Target: phosphohistidine phosphatase SixA from Nitrospira, in a sequence that may be one domain of the protein: MLAYLQTKEVRPMDCLLMRHGLAVETAEWSDLDDTRPLTDQGRKKVRQVAKGLAAMGLAPTHLFTSPLARARETATIVNAILCPSVTMSLCNALEPGSTPEFLTAFLRTIPDRSVVLCVGHEPLLGAMGGYLLSGQTSRNYPMKKAGVGLIHLPGPARAGEGRLHWWCTPTQLRALGQAKKDKDND
Starting binder, a 66-residue minibinder: MSKDMSFEERRKYAREKARKAKPNEKLSVVFVDPDTGKESEPKLFSASLLLKALDVAKLNLYIDED

The predicted pose of the binder on its target:
Amino acid sequence: MLAYLQTKEVRPMDCLLMRHGLAVETAEWSDLDDTRPLTDQGRKKVRQVAKGLAAMGLAPTHLFTSPLARARETATIVNAILCPSVTMSLCNALEPGSTPEFLTAFLRTIPDRSVVLCVGHEPLLGAMGGYLLSGQTSRNYPMKKAGVGLIHLPGPARAGEGRLHWWCTPTQLRALGQAKKDKDND
Amino acid sequence: MSKDMSFEERRKYAREKARKAKPNEKLSVVFVDPDTGKESEPKLFSASLLLKALDVAKLNLYIDED
Repeated sequence: MLAYLQTKEVRPMDCLLMRHGLAVETAEWSDLDDTRPLTDQGRKKVRQVAKGLAAMGLAPTHLFTSPLARARETATIVNAILCPSVTMSLCNALEPGSTPEFLTAFLRTIPDRSVVLCVGHEPLLGAMGGYLLSGQTSRNYPMKKAGVGLIHLPGPARAGEGRLHWWCTPTQLRALGQAKKDKDND
Repeated sequence: MSKDMSFEERRKYAREKARKAKPNEKLSVVFVDPDTGKESEPKLFSASLLLKALDVAKLNLYIDED
């Protein structure tokens, strides 16, 4: 009786993977790449995506971002709209040049029953999608700038054990936010 | 070669090598799945990022020096 009361549910996690929004093109930026900011259009699109995420009823408990400017700006916008009471934290596992293995190991340090939003870059996020869903990296989960995917982890983060809930383009998410806005207007 | 070491020895060696490298110097790393023992393809990792990765529990890896 007592042996089966060991909690196996202390490890579930929802993992939201988000790619930073449209940034100034590399060819047009003369400073360090990690300082490259979002464009005005990129910031607008990220706001619309964040409203779409809110319309889905998402309630992140943790928000992590790559320290690069374009990711931090994206996370800041999403934080203000979707989860203003959640502290945004920098996460080196989300940097360009990181790996699904590093990011997965980082996720294992997060409390169970968490809804974790991670803002980062391609190709890492698509590779992470493949890694969590099938056990190995894949090109089958491309993510557009400001796109978002939700993977449910029924236990500790582990290769091949994720369950795909959805993987959405910014167009789809912006449409959800617009539909909610239209219903809320008198 | 560092892959002939125990996992603890591999992590210690990787940490020491990353500490001596310049922060943006790339080191070739192979990750080892802790549950299956499967090895990744070699991956280039900045020394500074590798030091941060090595602070995360249960991350198995070795330096690929080939």
Every structure and every verdict on binding below comes from computation; nothing here has been measured.

Problem: The starting design is the first running best. Leu59 sits in a loop near the binder's C-terminal end. The mutant L59I swaps it for an isomer, equally greasy but branched closer to the backbone. Does so small a replacement matter?

Solution: It comes out ahead in the prediction, and Ile59 is carried forward. Leu59 packs against the target's Ala105; Ile59 keeps that contact and adds the target's Phe102. The likely benefit is more nonpolar surface buried against an aromatic ring.

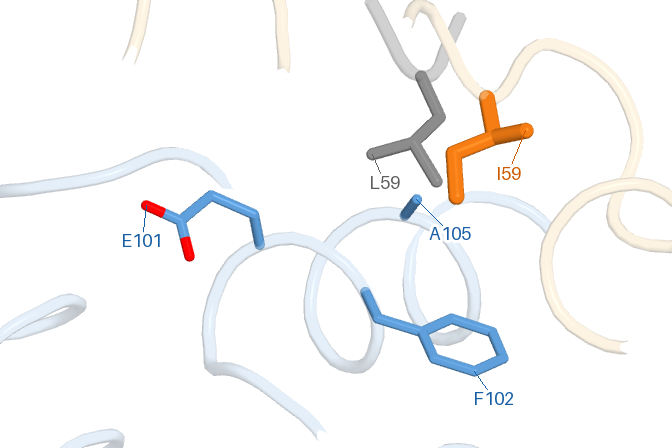
L59I, with the old side chain in gray, the new one in orange and the target's Glu101, Phe102 and Ala105 in blue. Dashes in these pictures mark polar contacts in a single prediction; the discussion ignores those that don't recur across predictions.

Problem: Two replacements now fall on the binder's second strand, K43R + F45L. One exchanges a positive charge for another; the other trades an aromatic ring for a smaller aliphatic side chain. What should the pair do?

Solution: The mutant is a far better predicted binder, and both replacements are kept. Arg43 preserves what Lys43 has, packing on the target's Thr99 and a salt bridge with its Glu101. Leu45 still packs on Thr99 but gives up Phe102, while the binder's Phe31 gains Thr99. Perhaps the smaller Leu45 lets Phe31 settle better, but the contacts alone don't account for so large a gain, and the pair doesn't show which replacement matters.

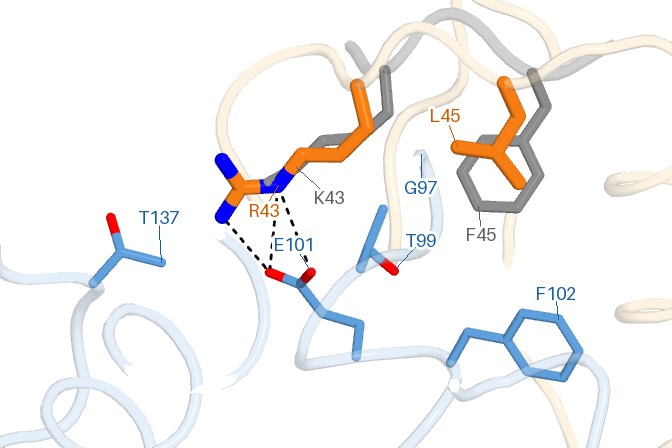
K43R + F45L, with the target's Gly97, Thr99, Glu101, Phe102 and Thr137.

Problem: Asp35 lies in a loop of the binder and carries a negative charge. The mutant D35P puts a rigid, uncharged proline there. How does the binder fare?

Solution: The replacement is predicted to be highly damaging, so Asp35 stays. In the running best, Asp35 forms salt bridges with two target arginines, Arg108 and Arg158. Pro35 only packs on Arg158. The binder's Asp33 picks up a salt bridge with Arg158, yet this doesn't rescue the ranking. Losing a negative charge that faces two positive ones is the probable cause.

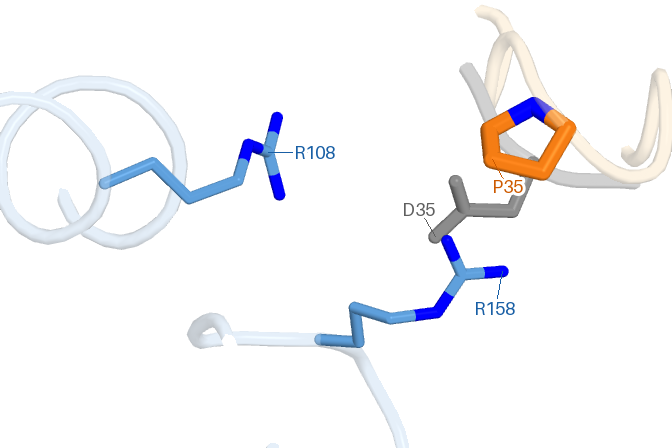
D35P, with the target's Arg108 and Arg158.

Problem: K52R + I59L changes one basic residue for another on the binder's second helix and returns position 59 to leucine. Would you expect a gain, a loss or neither?

Solution: This mutant ranks worse, and the running best keeps Lys52 and Ile59. The contacts don't say why: Arg52 holds on to the target's Asn92 and adds Phe102, while Leu59 still packs on Phe102 and Ala105. The loss fits the earlier preference for isoleucine at 59, but Arg52 may share the blame.

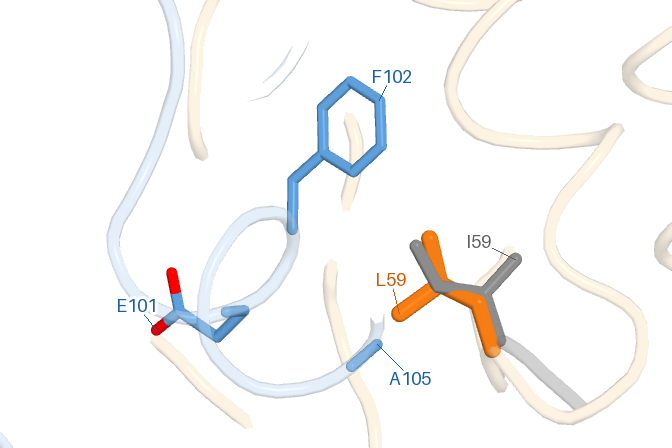
I59L, with the target's Glu101, Phe102 and Ala105.

Problem: Both replacements in L49Q + A53G are on the second helix. A greasy leucine becomes a polar glutamine, and an alanine loses its only side-chain carbon. Can polarity serve here?

Solution: The pair is predicted to weaken binding and is dropped. Leu49 packs on the target's Asn92, Ser98 and Phe102. Gln49 instead hydrogen-bonds to Glu95 and to the backbone of Ser98, and packs on Gly97. Gly53 scarcely reaches Phe102, which Ala53 packs against. Elsewhere Leu45 gains Phe102 and Lys52 gains Glu95, but Arg43 loses Thr99, and Val56 trades Ala105 for Ala93. New hydrogen bonds apparently don't repay the lost nonpolar packing, though the two changes can't be separated.

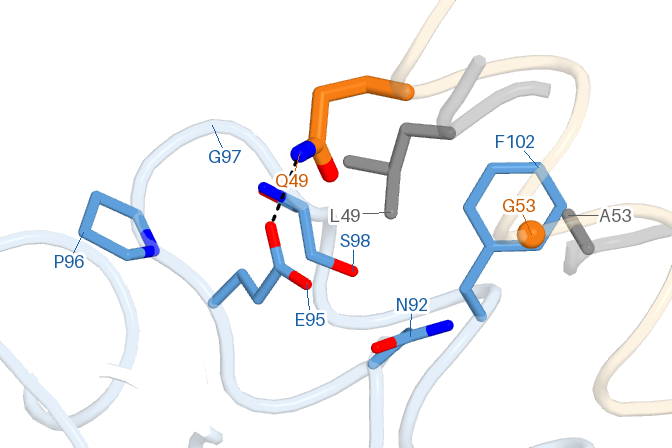
L49Q + A53G, with the target's Asn92, Glu95, Pro96, Gly97, Ser98 and Phe102.

Problem: F31L + L49A shrinks two nonpolar side chains, one on the binder's first strand and one on its second helix. Both stay greasy. Is that enough?

Solution: The mutant falls far behind in the prediction, and neither replacement is kept. The model no longer places the binder reliably, so there are no new contacts to read. At stake are Phe31's packing on the target's Thr99 and Glu101, and Leu49's on Asn92, Ser98 and Phe102. Less nonpolar bulk at both places is a reasonable suspect, with the blame unassigned.

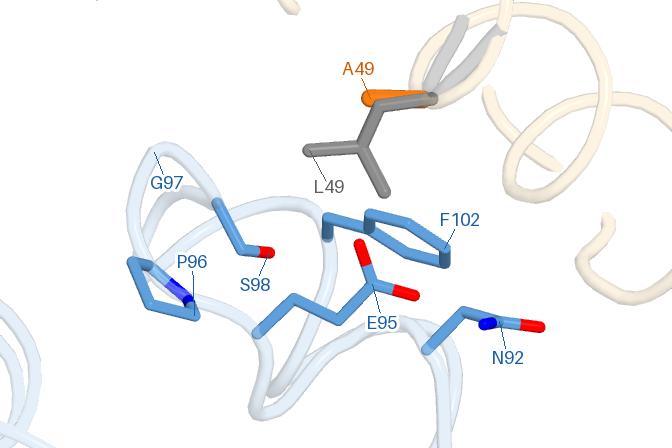
L49A, laid onto the earlier design's pose, with the target's Asn92, Glu95, Pro96, Gly97, Ser98 and Phe102.

Problem: Lys38 is in a loop. K38E reverses its charge. What happens?

Solution: The replacement is predicted to be tolerated, with essentially no change, and the running best keeps Lys38. Neither residue has a lasting contact with the target, so the charge has little to act on.

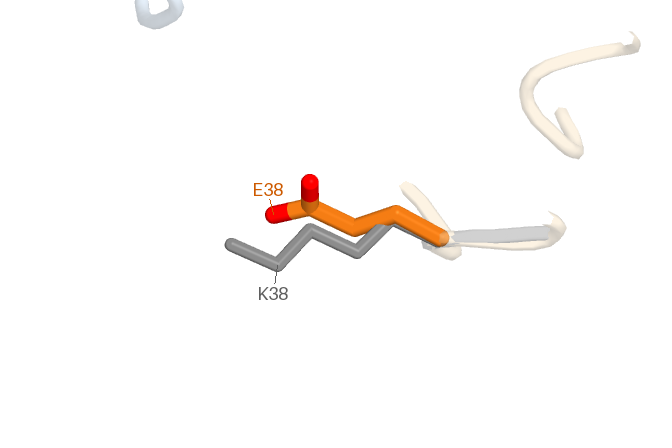
K38E, where no target residue is close enough to be drawn.

Problem: R43K restores the starting lysine on the second strand while Leu45 remains. Does the arginine earn its place?

Solution: The two rank about level, and Arg43 stays in the running best. Lys43 makes the same contacts, packing on the target's Thr99 and a salt bridge with Glu101. Either positive charge seems to do. This also suggests that F45L brings most of the gain seen when the two changed together.

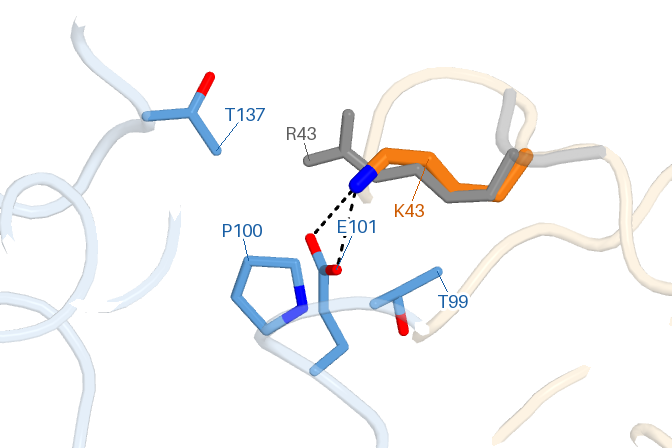
R43K, with the target's Thr99, Pro100, Glu101 and Thr137.

Problem: R43S tries a short, uncharged, polar side chain at the same position. Is polarity sufficient without the charge?

Solution: Ser43 is a poorer predicted binder, and Arg43 remains. Serine hydrogen-bonds to the target's Thr99 and packs on Glu101, but the salt bridge with Glu101 is gone. Phe31 also loses Thr99, while Asp33 gains a salt bridge with Arg158. The missing charge and reach at 43 probably cost more than the new contacts return.

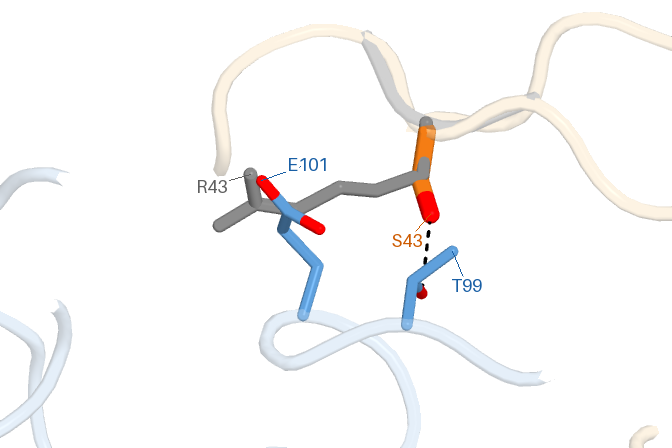
R43S, with the old binder laid onto the new pose and the target's Thr99 and Glu101.

Problem: F31H + D35W puts a smaller, more polar ring on the first strand and a large, neutral one in the loop. Can these rings take over?

Solution: The pair is predicted to be severely damaging, and the running best is unchanged. No dependable placement on the target survives. Trp35 cannot supply the negative charge that Asp35 offers to Arg108 and Arg158, which fits the result with proline, but His31 may be harmful too.

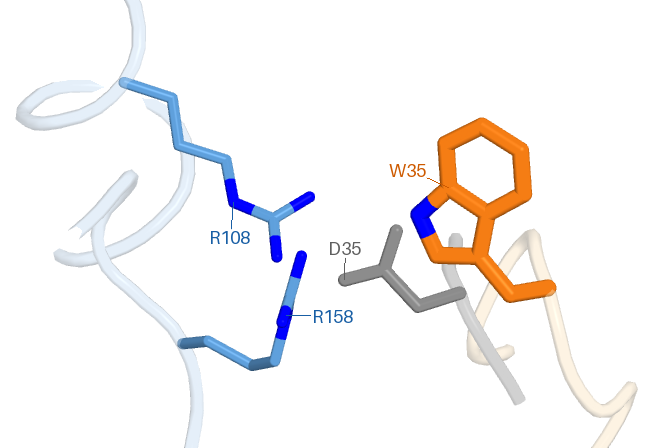
D35W, laid onto the earlier design's pose, with the target's Arg108 and Arg158.

Problem: F31L now stands alone, replacing the first strand's aromatic ring with a smaller aliphatic side chain. How much does the ring matter?

Solution: A great deal, it seems: the mutant ranks far worse, and Phe31 stays. Leu31 still packs on the target's Glu101 but loses Thr99. With nothing else changed, the loss belongs to this position, plausibly because leucine fills less space and lacks the flat ring.

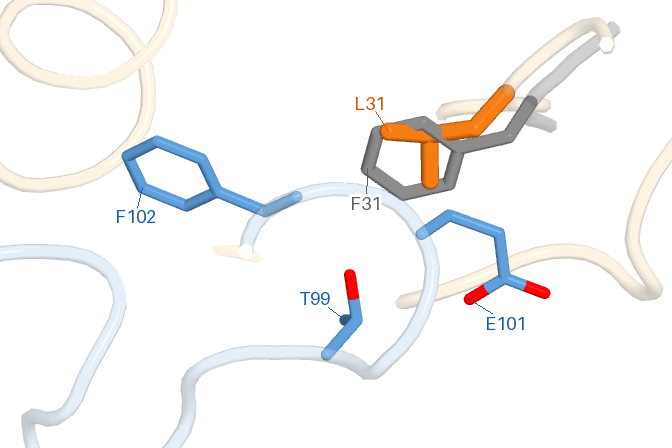
F31L, with the target's Thr99, Glu101 and Phe102.

Problem: F31W + K52Y keeps position 31 aromatic but makes it larger, and turns a charged helix residue into a tyrosine. Is a bigger ring a fair substitute?

Solution: Binding is predicted to weaken greatly, so both replacements are discarded. Trp31 packs on the target's Glu101 and gains Phe102 but, like leucine, misses Thr99. Tyr52 keeps Asn92 but lacks lysine's charge. Tryptophan may simply be too big for phenylalanine's place, though Tyr52 could contribute.

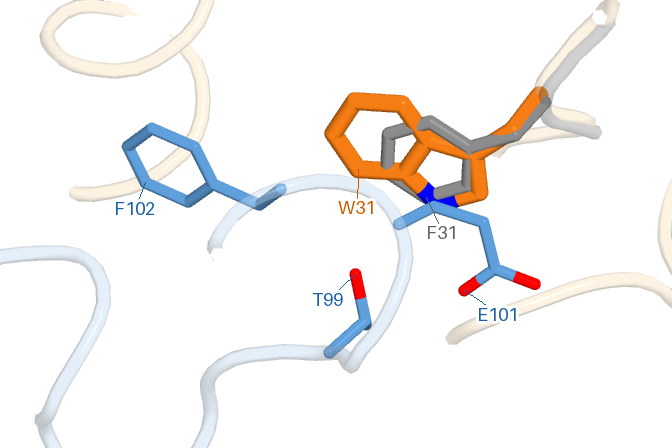
F31W, with the target's Thr99, Glu101 and Phe102.

Problem: K52R + A53T alters neighbours on the second helix, keeping the charge at 52 and adding bulk and a hydroxyl at 53. Where does this land?

Solution: Far behind the running best, which keeps Lys52 and Ala53. That is surprising from the contacts: Arg52 packs on the target's Asn92 and gains a salt bridge with Glu95, and Thr53 still packs on Phe102. Only Leu49's contact with Asn92 disappears. Threonine's extra size beside Phe102 may be the trouble, but the pair leaves this open.

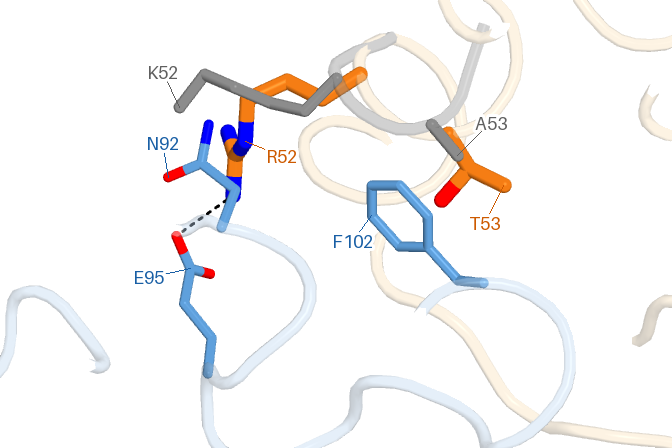
K52R + A53T, with the target's Asn92, Glu95 and Phe102.

Problem: D35Q + L49V makes two conservative-looking swaps, a neutral amide for an acid and a slightly smaller greasy side chain for leucine. Are they gentle enough?

Solution: No. The mutant is a far poorer predicted binder, its position on the target is no longer reliable, and neither replacement is retained. Gln35 is polar but has no charge for a salt bridge with Arg108 or Arg158. That may explain much of the loss, although Val49 could add to it.

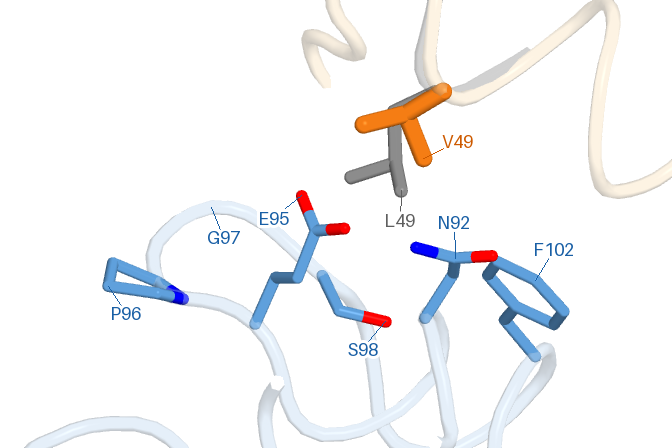
L49V, laid onto the earlier design's pose, with the target's Asn92, Glu95, Pro96, Gly97, Ser98 and Phe102.

Problem: R43Y + L44H works on the second strand, swapping a charged side chain for an aromatic one with a hydroxyl, and a leucine for a histidine. What is the net effect?

Solution: There is next to none; the pair is predicted to be tolerated, and the running best keeps Arg43 and Leu44. Tyr43 packs on the target's Thr99 and Glu101 and has a hydrogen bond to Glu101, which may stand in for the salt bridge. Leu44 only grazes Gly97, and His44 has no steady contact, so little is lost there.

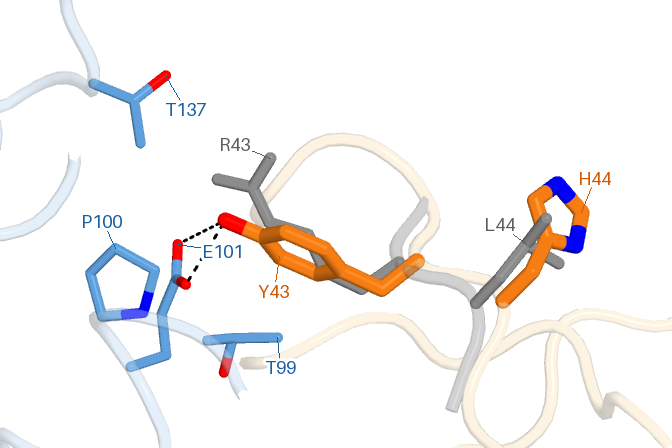
R43Y + L44H, with the target's Thr99, Pro100, Glu101 and Thr137.

Problem: V56I + K58E changes two loop residues near the C-terminal end. One gains a carbon; the other goes from positive to negative. Help or harm?

Solution: The mutant is predicted to be advantageous, and Ile56 and Glu58 join the running best. Val56 packs on the target's Phe102 and Ala105, and Ile56 adds Phe106. Lys58 has no steady contact, whereas Glu58 packs on Arg108 and forms a salt bridge with it. Leu49 shifts, gaining Glu95 but losing Ser98 and Phe102, and Lys52 gains Phe102. Extra nonpolar surface and a matched charge both make sense, but their shares are unknown.

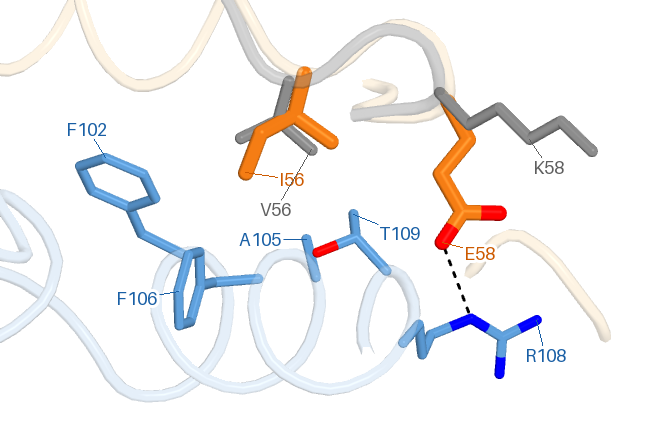
V56I + K58E, with the target's Phe102, Ala105, Phe106, Arg108 and Thr109.

Problem: L45I + L49F reshapes two nonpolar positions, one on the second strand and one on the second helix. Does greasiness alone decide?

Solution: Evidently not, as the pair ranks far worse and both leucines stay. Ile45 still packs on the target's Thr99. Phe49 keeps Glu95 and Gly97 and gains Ser98 and Phe102, but loses Asn92. Around them, Phe31 gains Phe102, Lys52 swaps Asn92 and Phe102 for a salt bridge with Glu95, and Ile56 swaps Phe102 for Asn92. Counting contacts doesn't explain the drop; a poor fit of the new shapes is possible.

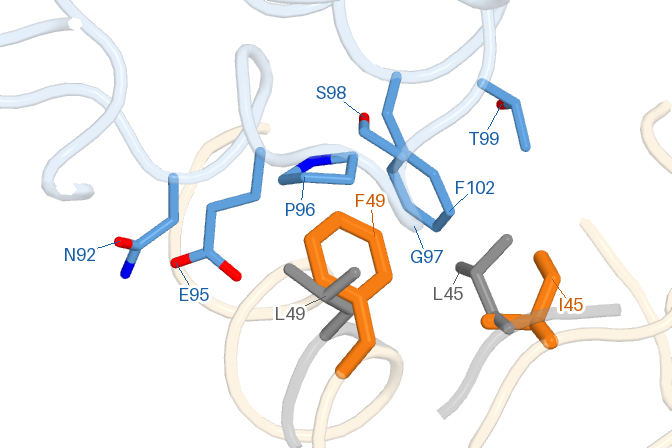
L45I + L49F, with the target's Asn92, Glu95, Pro96, Gly97, Ser98, Thr99 and Phe102.

Problem: A53I places a much larger nonpolar side chain on the second helix. Does more grease help against the target's Phe102?

Solution: It is predicted to be strongly damaging, and Ala53 is kept. Ala53 packs on Phe102, but with Ile53 the model finds no trustworthy placement. The added bulk probably has no room.

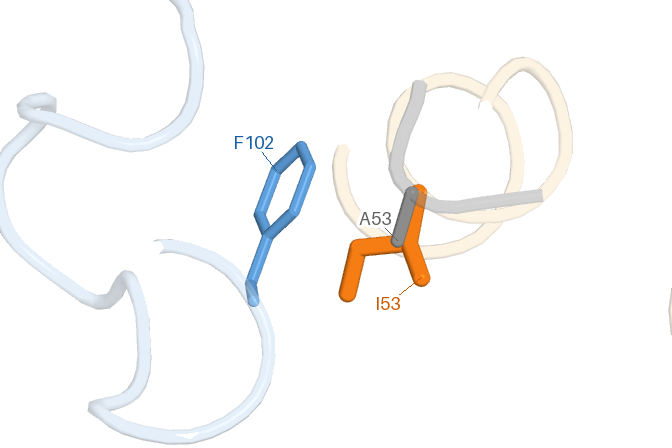
A53I, with the target's Phe102.

The overall best is therefore the running best carrying L59I, K43R, F45L, V56I and K58E, predicted to be a far better binder than the starting design: MSKDMSFEERRKYAREKARKAKPNEKLSVVFVDPDTGKESEPRLLSASLLLKALDIAEINLYIDED

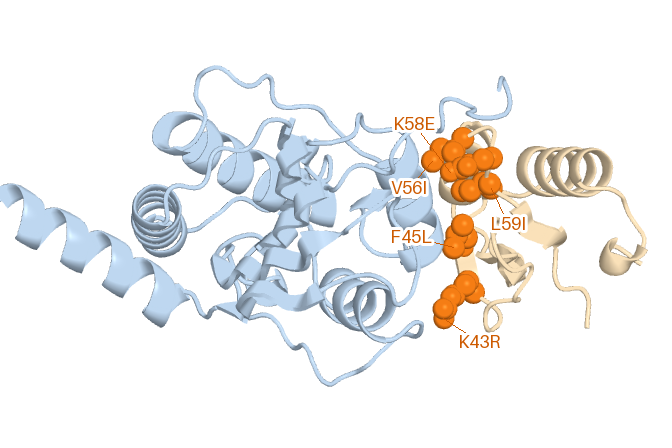
The whole final complex, with the target in pale blue, the binder in pale orange and the side chains that differ from the start as orange spheres.

What does this target want from a binder? The predictions favor phenylalanine at 31, against Thr99 and Glu101; leucine fails there alone, and histidine and tryptophan fail in pairs. They favor a negative charge at 35, facing Arg108 and Arg158, and Glu58 appears to extend that match. At 43, a positive charge toward Glu101 works well, tyrosine seems acceptable, and serine is too little.

Around Phe102 and Ala105, the predictions favor nonpolar side chains of the right size: isoleucine at 59 and probably at 56, and small alanine at 53, where isoleucine is clearly too much. Leucine looks best at 45 and 49, although every change at 49 came with a partner. Lysine at 52 is the safe choice, since its replacements were never tested alone. Above all, avoid removing the charge at 35, resizing the ring at 31 or crowding position 53, and don't assume that more contacts mean a better predicted binder.